# Binder notebook: an antibody Fv against an HMA domain-containing protein

The target was an HMA domain-containing protein from Bacteria.

Target sequence: MTKYTLVVDGMMCGMCESHVNDAVRKAFPVKKVTSSHSRKQTVVVAEEPIDEARLRQVIDATGYTVQSVSCEPYEKKGLFSWGK

Starting design, with VH and VL each numbered sequentially: VH: EVQLVESGGGVVQPGRSLRLSCAASEFSERVPGMHWVRQAPGKGLEWVALIFPRDGVKYYADSVKGRFTISRDNSKNTLYLQMNSLRAEDTAVYYCARIYSPDSSSNYYAIVWGQGTTVTVSS VL: EIVMTQSPAFMSATPGDKVNISCKASQDIGADLNWYQQKPGEAAIFIIQEASILQPGISPRFSGSGYGTDFTLTINNIESEDAAYYFCLQLKSFPLTFGGGTKVEIK

Modelled complex:
Amino acid sequence: MTKYTLVVDGMMCGMCESHVNDAVRKAFPVKKVTSSHSRKQTVVVAEEPIDEARLRQVIDATGYTVQSVSCEPYEKKGLFSWGK
Amino acid sequence: EVQLVESGGGVVQPGRSLRLSCAASEFSERVPGMHWVRQAPGKGLEWVALIFPRDGVKYYADSVKGRFTISRDNSKNTLYLQMNSLRAEDTAVYYCARIYSPDSSSNYYAIVWGQGTTVTVSS
Amino acid sequence: EIVMTQSPAFMSATPGDKVNISCKASQDIGADLNWYQQKPGEAAIFIIQEASILQPGISPRFSGSGYGTDFTLTINNIESEDAAYYFCLQLKSFPLTFGGGTKVEIK
Repeated sequence: MTKYTLVVDGMMCGMCESHVNDAVRKAFPVKKVTSSHSRKQTVVVAEEPIDEARLRQVIDATGYTVQSVSCEPYEKKGLFSWGK
Repeated sequence: EVQLVESGGGVVQPGRSLRLSCAASEFSERVPGMHWVRQAPGKGLEWVALIFPRDGVKYYADSVKGRFTISRDNSKNTLYLQMNSLRAEDTAVYYCARIYSPDSSSNYYAIVWGQGTTVTVSS
Repeated sequence: EIVMTQSPAFMSATPGDKVNISCKASQDIGADLNWYQQKPGEAAIFIIQEASILQPGISPRFSGSGYGTDFTLTINNIESEDAAYYFCLQLKSFPLTFGGGTKVEIK
């Protein structure tokens, strides 16, 4: 899995976070997306690699601004099931 | 400074349609969202719908989903609420509200409310 | 859906009083809570952003506090023009939900 960390400017509340998250979910088959307006950050985890240019484009289209994107290999530690 | 003026309210029978309009005195691409909020007589406020103007993404309250459509004319500073299949419980004063950031250096956002337009749904 | 429970529904105050209005969320909303003032027949006025940030142009007699699920709007040295309905609104998740409102009267 790959973890993308984006610096996103312009989010001001939970509505903006939901907006970015929903835009990403609609465009890509992600495992997880979370956004924080206070940290100016969106984190995307995907099973398959995502085109970073498309990811930036999708978020920029919401009206918020991607200032940077970084990615790294991501491995969930231990069991991640609710049933554990 | 932004001013919002609602129009299109009226008295209609159940099952009919109305279209509400909200004219803004100016438009900004930095508007994070445009809302419709309603208040039934003697009751509290209820959020109805939101459109994000840049990409047109929309959200609705469950009570109106499938019957109401929020929209915006990008070439005009106008927000719309198309209300179909109206019910008695839709009777309310309808307000538009606009949330925007006055500048990029502030943690504040401004909220502007219109004066409201009244919708009465009765037999 | 996040339910916002506001209390009291009604209160009567004397000029100069300190008034507290409570808003409780059915689940953790962090600080994503706004406060509004509404007088009869008028549009709402935005007074507190994100639980505690006083809006420009709003009297410093108003303050907000809380995080997570429990929030308070405080009106110090209440004046006759503060008679109004007060509402909280959570902005954490859709659908956005208001509290039921608190009617404040001044004697």

Every structure and every binding outcome described here was computed by a model; none was measured in the laboratory.

## 1. VL L96P

With L96P made in CDR-L3 of VL, recognition of the target was predicted to continue essentially unaltered. The starting design remained the current lead.

Leu96 had rested against target Met15, a helix residue, and Pro96 kept that contact. Both side chains are nonpolar, which may be why the exchange mattered so little. Around it, the modelled contacts were reshuffled. VL Asp32 exchanged its hydrogen bond to the backbone of target Gly14 for one to target His37, and VH His35 lost its packing against Met15, while VH Pro32 gained contact with target Met12.

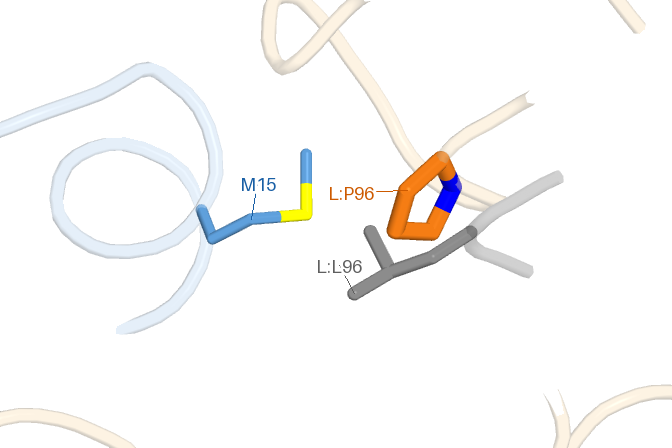
Close-up of VL L96P beside target Met15, with the old side chain in gray, the new one in orange and the target residue in blue. Throughout, dashed lines are the polar contacts of just the one model drawn; the discussion ignores those that don't recur across predictions.

## 2. VH G33F

G33F, in CDR-H1 of VH, probably left the binder holding the target more tightly, by a plain margin in the predictions. The variant became the current lead, and Phe33 was carried forward.

Gly33 had no side chain to offer and made no steady contact with the target. Phe33 packed against target Cys13 and Met15. A likely reason for the gain is that a large nonpolar ring now covered nonpolar target surface that glycine had left alone. The change had costs as well: VH His35 no longer packed against Met15, and VH Asp55 lost its contact with target Thr62.

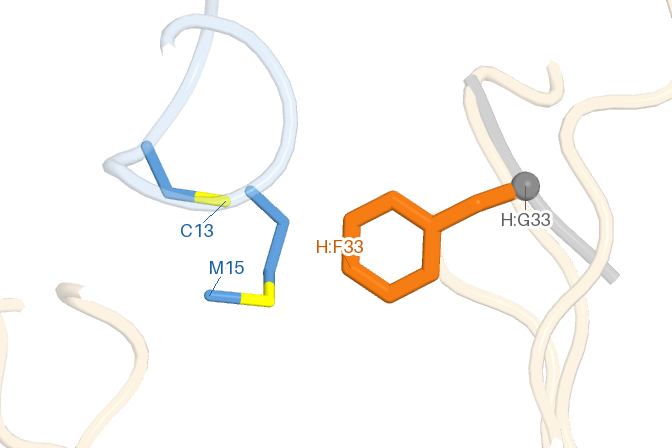
Close-up of VH G33F with target Cys13 and Met15.

## 3. VL S93I and F94H

Carrying S93I and F94H together, both in CDR-L3 of VL, the binder was predicted to be weaker than the current lead. Neither substitution was kept.

Position 93 made only a marginal contact with target Met15, as serine and as isoleucine alike. Phe94 had packed against target Met15 and Ser18; His94 kept Met15 but lost Ser18. Exchanging a nonpolar ring for a more polar one beside methionine may have contributed, but the two substitutions were made together, so the loss cannot be assigned to either. New contacts from VH Pro32, Leu50 and Tyr59 to the target helix did not make up for it.

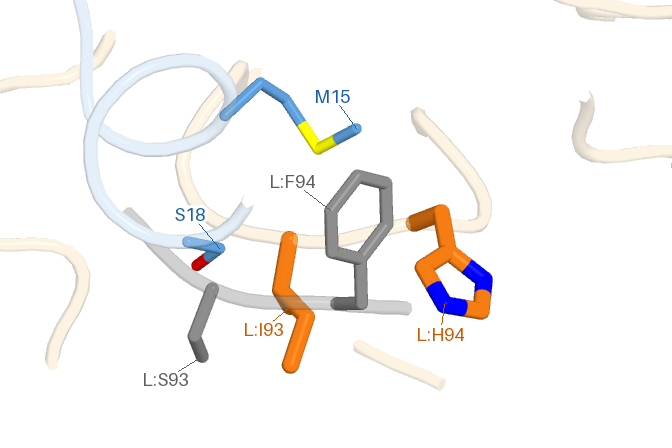
Close-up of VL S93I and F94H with target Met15 and Ser18.

## 4. VH R54V

The modelled effect of R54V, in CDR-H2 of VH, on target engagement was a plain improvement relative to the current lead. Val54 was carried forward alongside Phe33.

Arg54 had packed against target Thr62 and Gly63, where the end of a helix meets a loop. Val54 packed against the same two residues, so the contacts themselves do not explain the gain. One inference is that arginine's positive charge had found no acidic partner here, and that a small, uncharged side chain could sit against this surface at a lower cost.

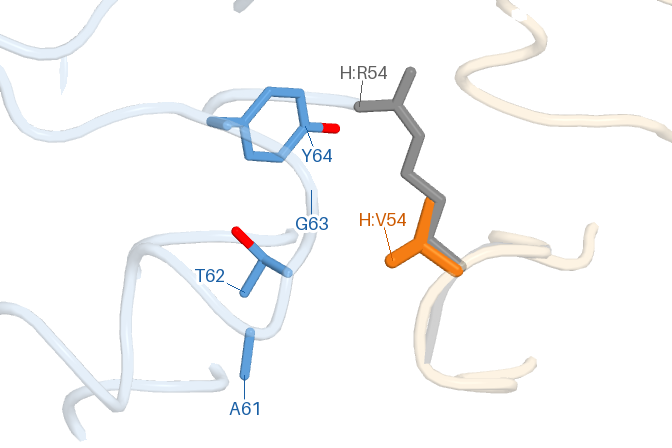
Close-up of VH R54V with target Ala61, Thr62, Gly63 and Tyr64.

## 5. VH D55I

Should D55I be made in CDR-H2 of VH, the model expected recognition of the target to deteriorate severely. Asp55 was retained.

Asp55 had formed a hydrogen bond to target His19 and packed against both His19 and Thr62. Ile55 still touched His19 and reached target Asp22 and Ala23, while its backbone formed a hydrogen bond to target Lys26. The side-chain hydrogen bond to His19 was gone, however, and the whole binder settled into a shifted pose in which VH Phe52 lost Met15 and VH Val54 lost Thr62. The likeliest reason is the removal of a negative charge beside a histidine, which can itself carry some positive charge.

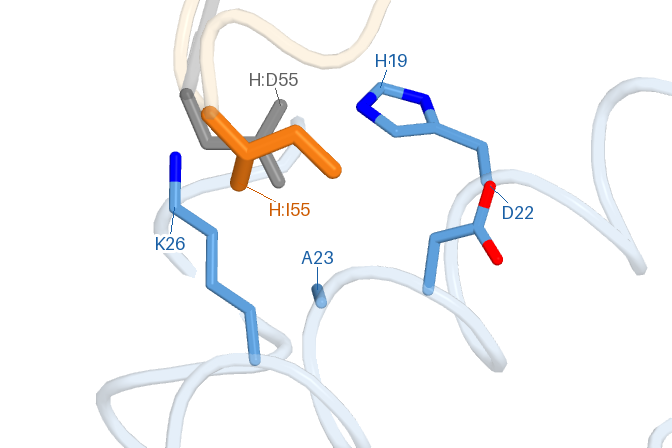
Close-up of VH D55I, the old binder laid onto the new pose, with target His19, Asp22, Ala23 and Lys26.

## 6. VH P32L and I111V

P32L in CDR-H1 and I111V in CDR-H3, both in VH, together probably left the binder gripping the target more tightly, again by a plain margin. The variant became the current lead, so Leu32 and Val111 joined Phe33 and Val54.

Pro32 had packed against target Met12 and Cys16. Leu32 kept Met12 but gave up Cys16, and neighbouring Phe33 lost its own contact with Cys16. Position 111 made no steady contact with the target before or after. The interface therefore gained nothing visible that would account for the improvement. Because the substitutions arrived together, it is not known which one helped, or whether both did.

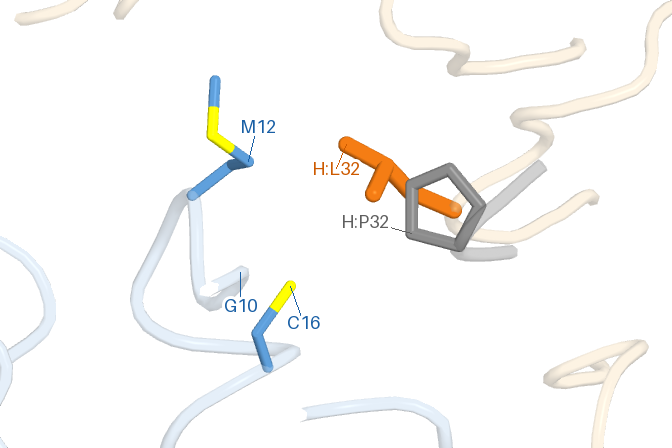
Close-up of VH P32L with target Gly10, Met12 and Cys16.

## 7. VH F52L

Carrying F52L, in CDR-H2 of VH, the binder was predicted to be much weaker than the current lead. Phe52 stayed in place.

Phe52 had packed against target Met15 and His19, two residues on the same helix. Leu52 held on to His19 but lost Met15. In the same model, VL Leu91 lost a backbone hydrogen bond with target Gly14, while VH Asp55 regained contact with Thr62. Leucine is nonpolar too, so the trouble probably lies in losing the size and aromatic character of the phenylalanine ring.

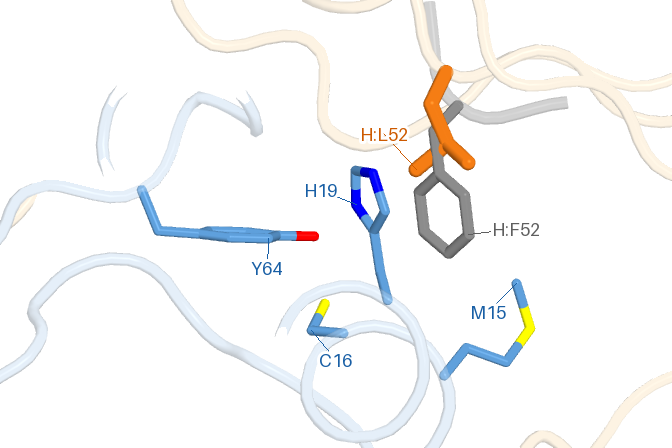
Close-up of VH F52L with target Met15, Cys16, His19 and Tyr64.

## 8. VH Y109W

The modelled effect of Y109W, in CDR-H3 of VH, on target engagement was a reduction relative to the current lead. Tyr109 was kept.

Tyr109 had packed against target Met12, in a loop. Trp109 kept that contact and added target Cys13, yet the prediction worsened, so wider contact did not translate into better binding. The greater bulk of tryptophan may have been awkward to accommodate, though the contacts do not show this directly. Elsewhere, VL Glu50 lost its packing against target His37.

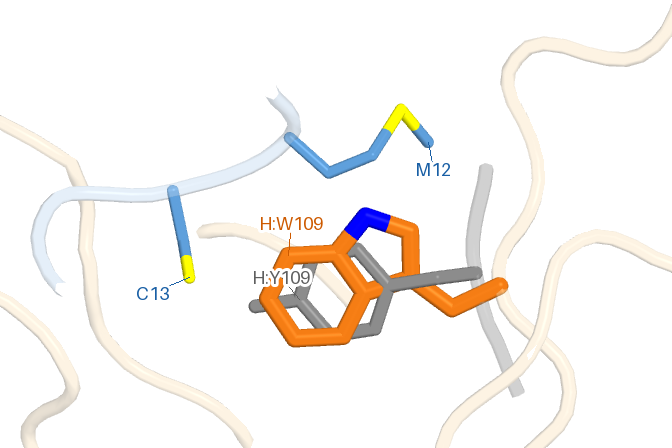
Close-up of VH Y109W with target Met12 and Cys13.

## 9. VH D55T

Should D55T be made in CDR-H2 of VH, recognition of the target was again expected to deteriorate by a large margin. Asp55 was retained.

This variant was informative because so much of the local interface survived. Thr55 still formed a hydrogen bond to target His19, still packed against it, and also touched target Thr62. What it lacked was aspartate's negative charge. Together with the severe loss predicted for D55I, this suggests that the charge itself matters beside His19, and that a neutral hydrogen-bonding side chain is not an adequate replacement.

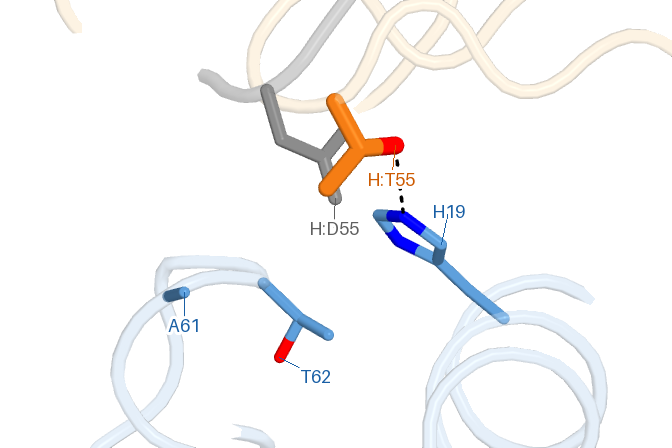
Close-up of VH D55T with target His19, Ala61 and Thr62.

## 10. VH F52M

F52M, in CDR-H2 of VH, probably left the binder holding the target less tightly. Phe52 stayed in the current lead.

Unlike Leu52, Met52 kept packing against both target Met15 and His19. The prediction still fell, though not as far as with leucine. The common factor in the two variants is the missing aromatic ring, which supports the inference that a flat ring suits the surface formed by Met15 and His19 better than a flexible chain does. VL Leu91 gained contact with target Cys13, and VL Glu50 lost its packing against His37.

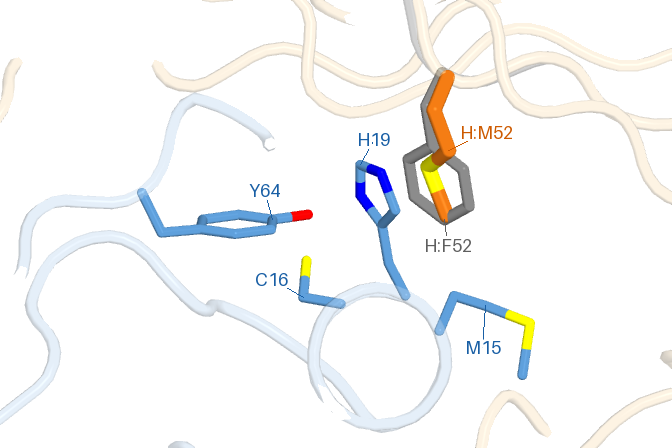
Close-up of VH F52M with target Met15, Cys16, His19 and Tyr64.

## 11. VL E50P

Carrying E50P, in CDR-L2 of VL, the binder was predicted to be no different in strength from the current lead. The substitution was not carried forward.

Glu50 had formed a hydrogen bond to target His37, in a loop, and packed against it. Pro50 made no steady contact with the target at all. In its place, VL Asp32 formed a hydrogen bond to His37 and packed against target Cys13. That second acid may have covered for the first, which would explain why losing a polar contact cost so little.

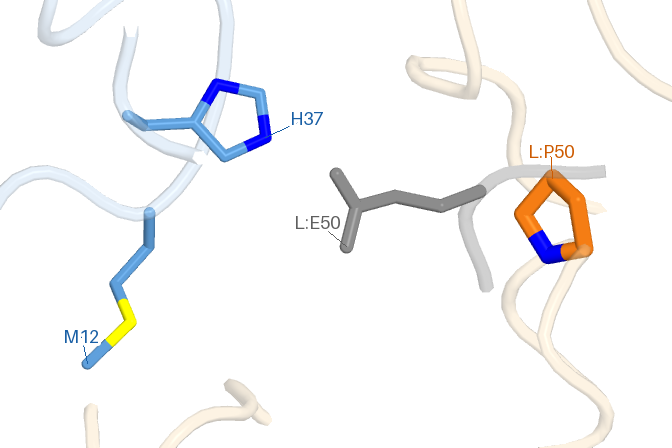
Close-up of VL E50P with target Met12 and His37.

## 12. VL S93R and L96V

The modelled effect of S93R and L96V, both in CDR-L3 of VL, on target engagement was comparable to the current lead. Ser93 and Leu96 were kept.

Arg93 touched target Met15 only marginally, just as Ser93 had. Val96, shorter than leucine, drew back from Met15 until little contact remained. VL Leu91 gained contact with target Cys13, which may have offset part of that retreat. As a pair the substitutions were tolerated; their separate effects remain unknown.

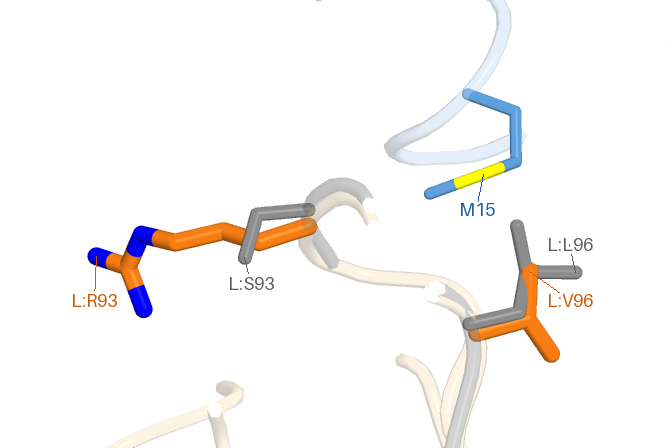
Close-up of VL S93R and L96V with target Met15.

## 13. VL D32E

Should D32E be made in CDR-L1 of VL, recognition of the target was predicted to continue about as before. Asp32 remained in the current lead.

Asp32 had formed a hydrogen bond to the backbone of target Gly14 while sitting near target Glu17, an unfavorable pairing of like charges. Glu32, one carbon longer, kept both features, packed against target Cys13 and added a hydrogen bond to target His37. Against that, VL Leu91 lost a backbone hydrogen bond with Met15 and VL Glu50 lost its packing against His37. Gains and losses may simply have balanced.

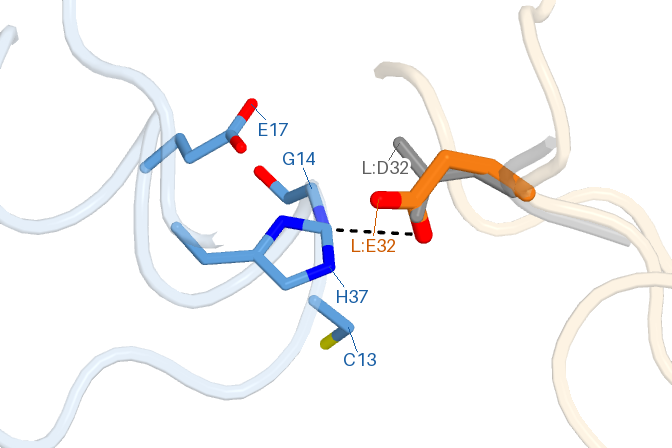
Close-up of VL D32E with target Cys13, Gly14, Glu17 and His37.

## 14. VH S104P

S104P, in CDR-H3 of VH, probably left the binder holding the target just as tightly. Ser104 was kept.

Neither Ser104 nor Pro104 made steady contact with the target, which fits the neutral prediction. The only recorded change was at a distance, where VL Glu50 lost its packing against target His37.

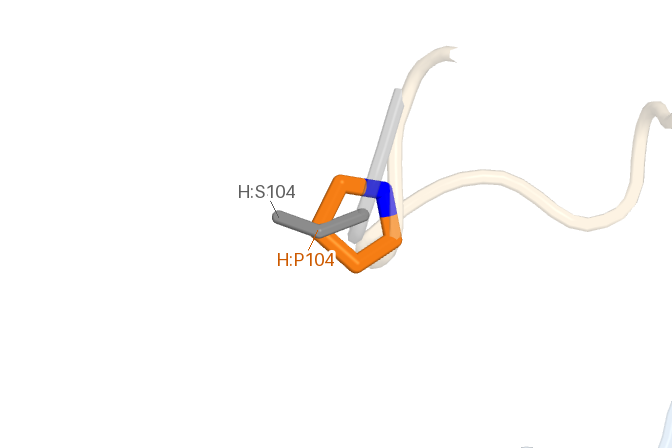
Close-up of VH S104P, with no target residue near enough to be drawn.

## 15. VH L32W

Carrying L32W, in CDR-H1 of VH, the binder was predicted to be weaker than the current lead. Leu32 was kept.

Leu32 had packed against target Met12. Trp32 preserved that contact and added target Tyr64, while VL Leu91 gained Cys13 and VL Glu50 lost its packing against His37. The extra contacts brought no predicted benefit. Tryptophan's much larger size may be poorly suited to this spot, but the contacts alone do not settle the matter.

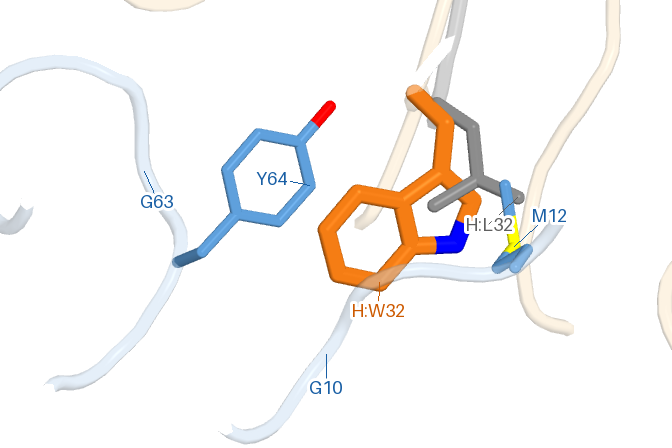
Close-up of VH L32W with target Gly10, Met12, Gly63 and Tyr64.

## Final design

The best design overall was the variant from entry 6, carrying P32L, G33F, R54V and I111V in VH and an unchanged VL. It was predicted to bind far better than the starting design.

Final design: VH: EVQLVESGGGVVQPGRSLRLSCAASEFSERVLFMHWVRQAPGKGLEWVALIFPVDGVKYYADSVKGRFTISRDNSKNTLYLQMNSLRAEDTAVYYCARIYSPDSSSNYYAVVWGQGTTVTVSS VL: EIVMTQSPAFMSATPGDKVNISCKASQDIGADLNWYQQKPGEAAIFIIQEASILQPGISPRFSGSGYGTDFTLTINNIESEDAAYYFCLQLKSFPLTFGGGTKVEIK

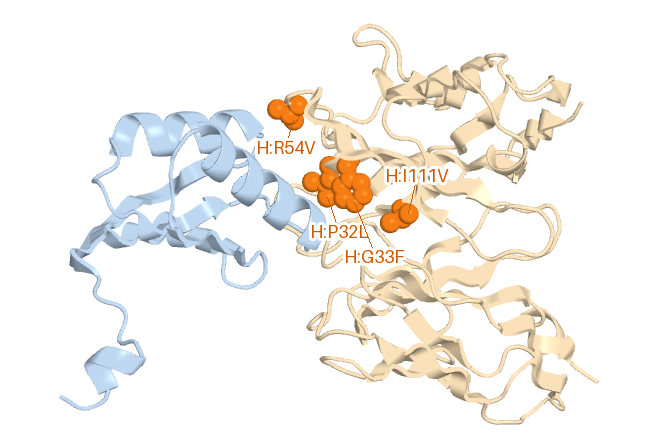
The whole final complex, with the target in pale blue, the binder in pale orange and the side chains that differ from the start as orange spheres.

## What this target wants from a binder

The predictions favor a VH-centred interface built on the target helix around Met15 and His19 and the loop just before it. VH position 55 calls for aspartate: both neutral replacements were predicted to be far worse, even the one that kept its hydrogen bond to His19. VH position 52 calls for phenylalanine, since leucine and methionine both fell short against Met15 and His19.

In CDR-H1, phenylalanine at 33 is favored over glycine because it covers Cys13 and Met15. Leucine at 32 is favored over tryptophan; its advantage over proline is less certain, because P32L was tested only together with I111V. At VH 54, a small nonpolar valine against Thr62 and Gly63 is favored over arginine. At VH 109, tyrosine against Met12 is favored over tryptophan.

The VL positions tested were mostly more forgiving. Position 96 accepted proline, and valine in company with S93R. Position 50 accepted the loss of its contact with His37, and position 32 accepted either acid. Phe94 is worth keeping with some doubt, since its replacement by histidine was tested only alongside S93I.

The predictions advise against neutralizing Asp55, removing the ring at 52, or adding tryptophan at VH 32 or 109 merely to touch more of the target. Contact alone was a poor guide: several variants kept or widened their contacts and were still predicted to bind less well.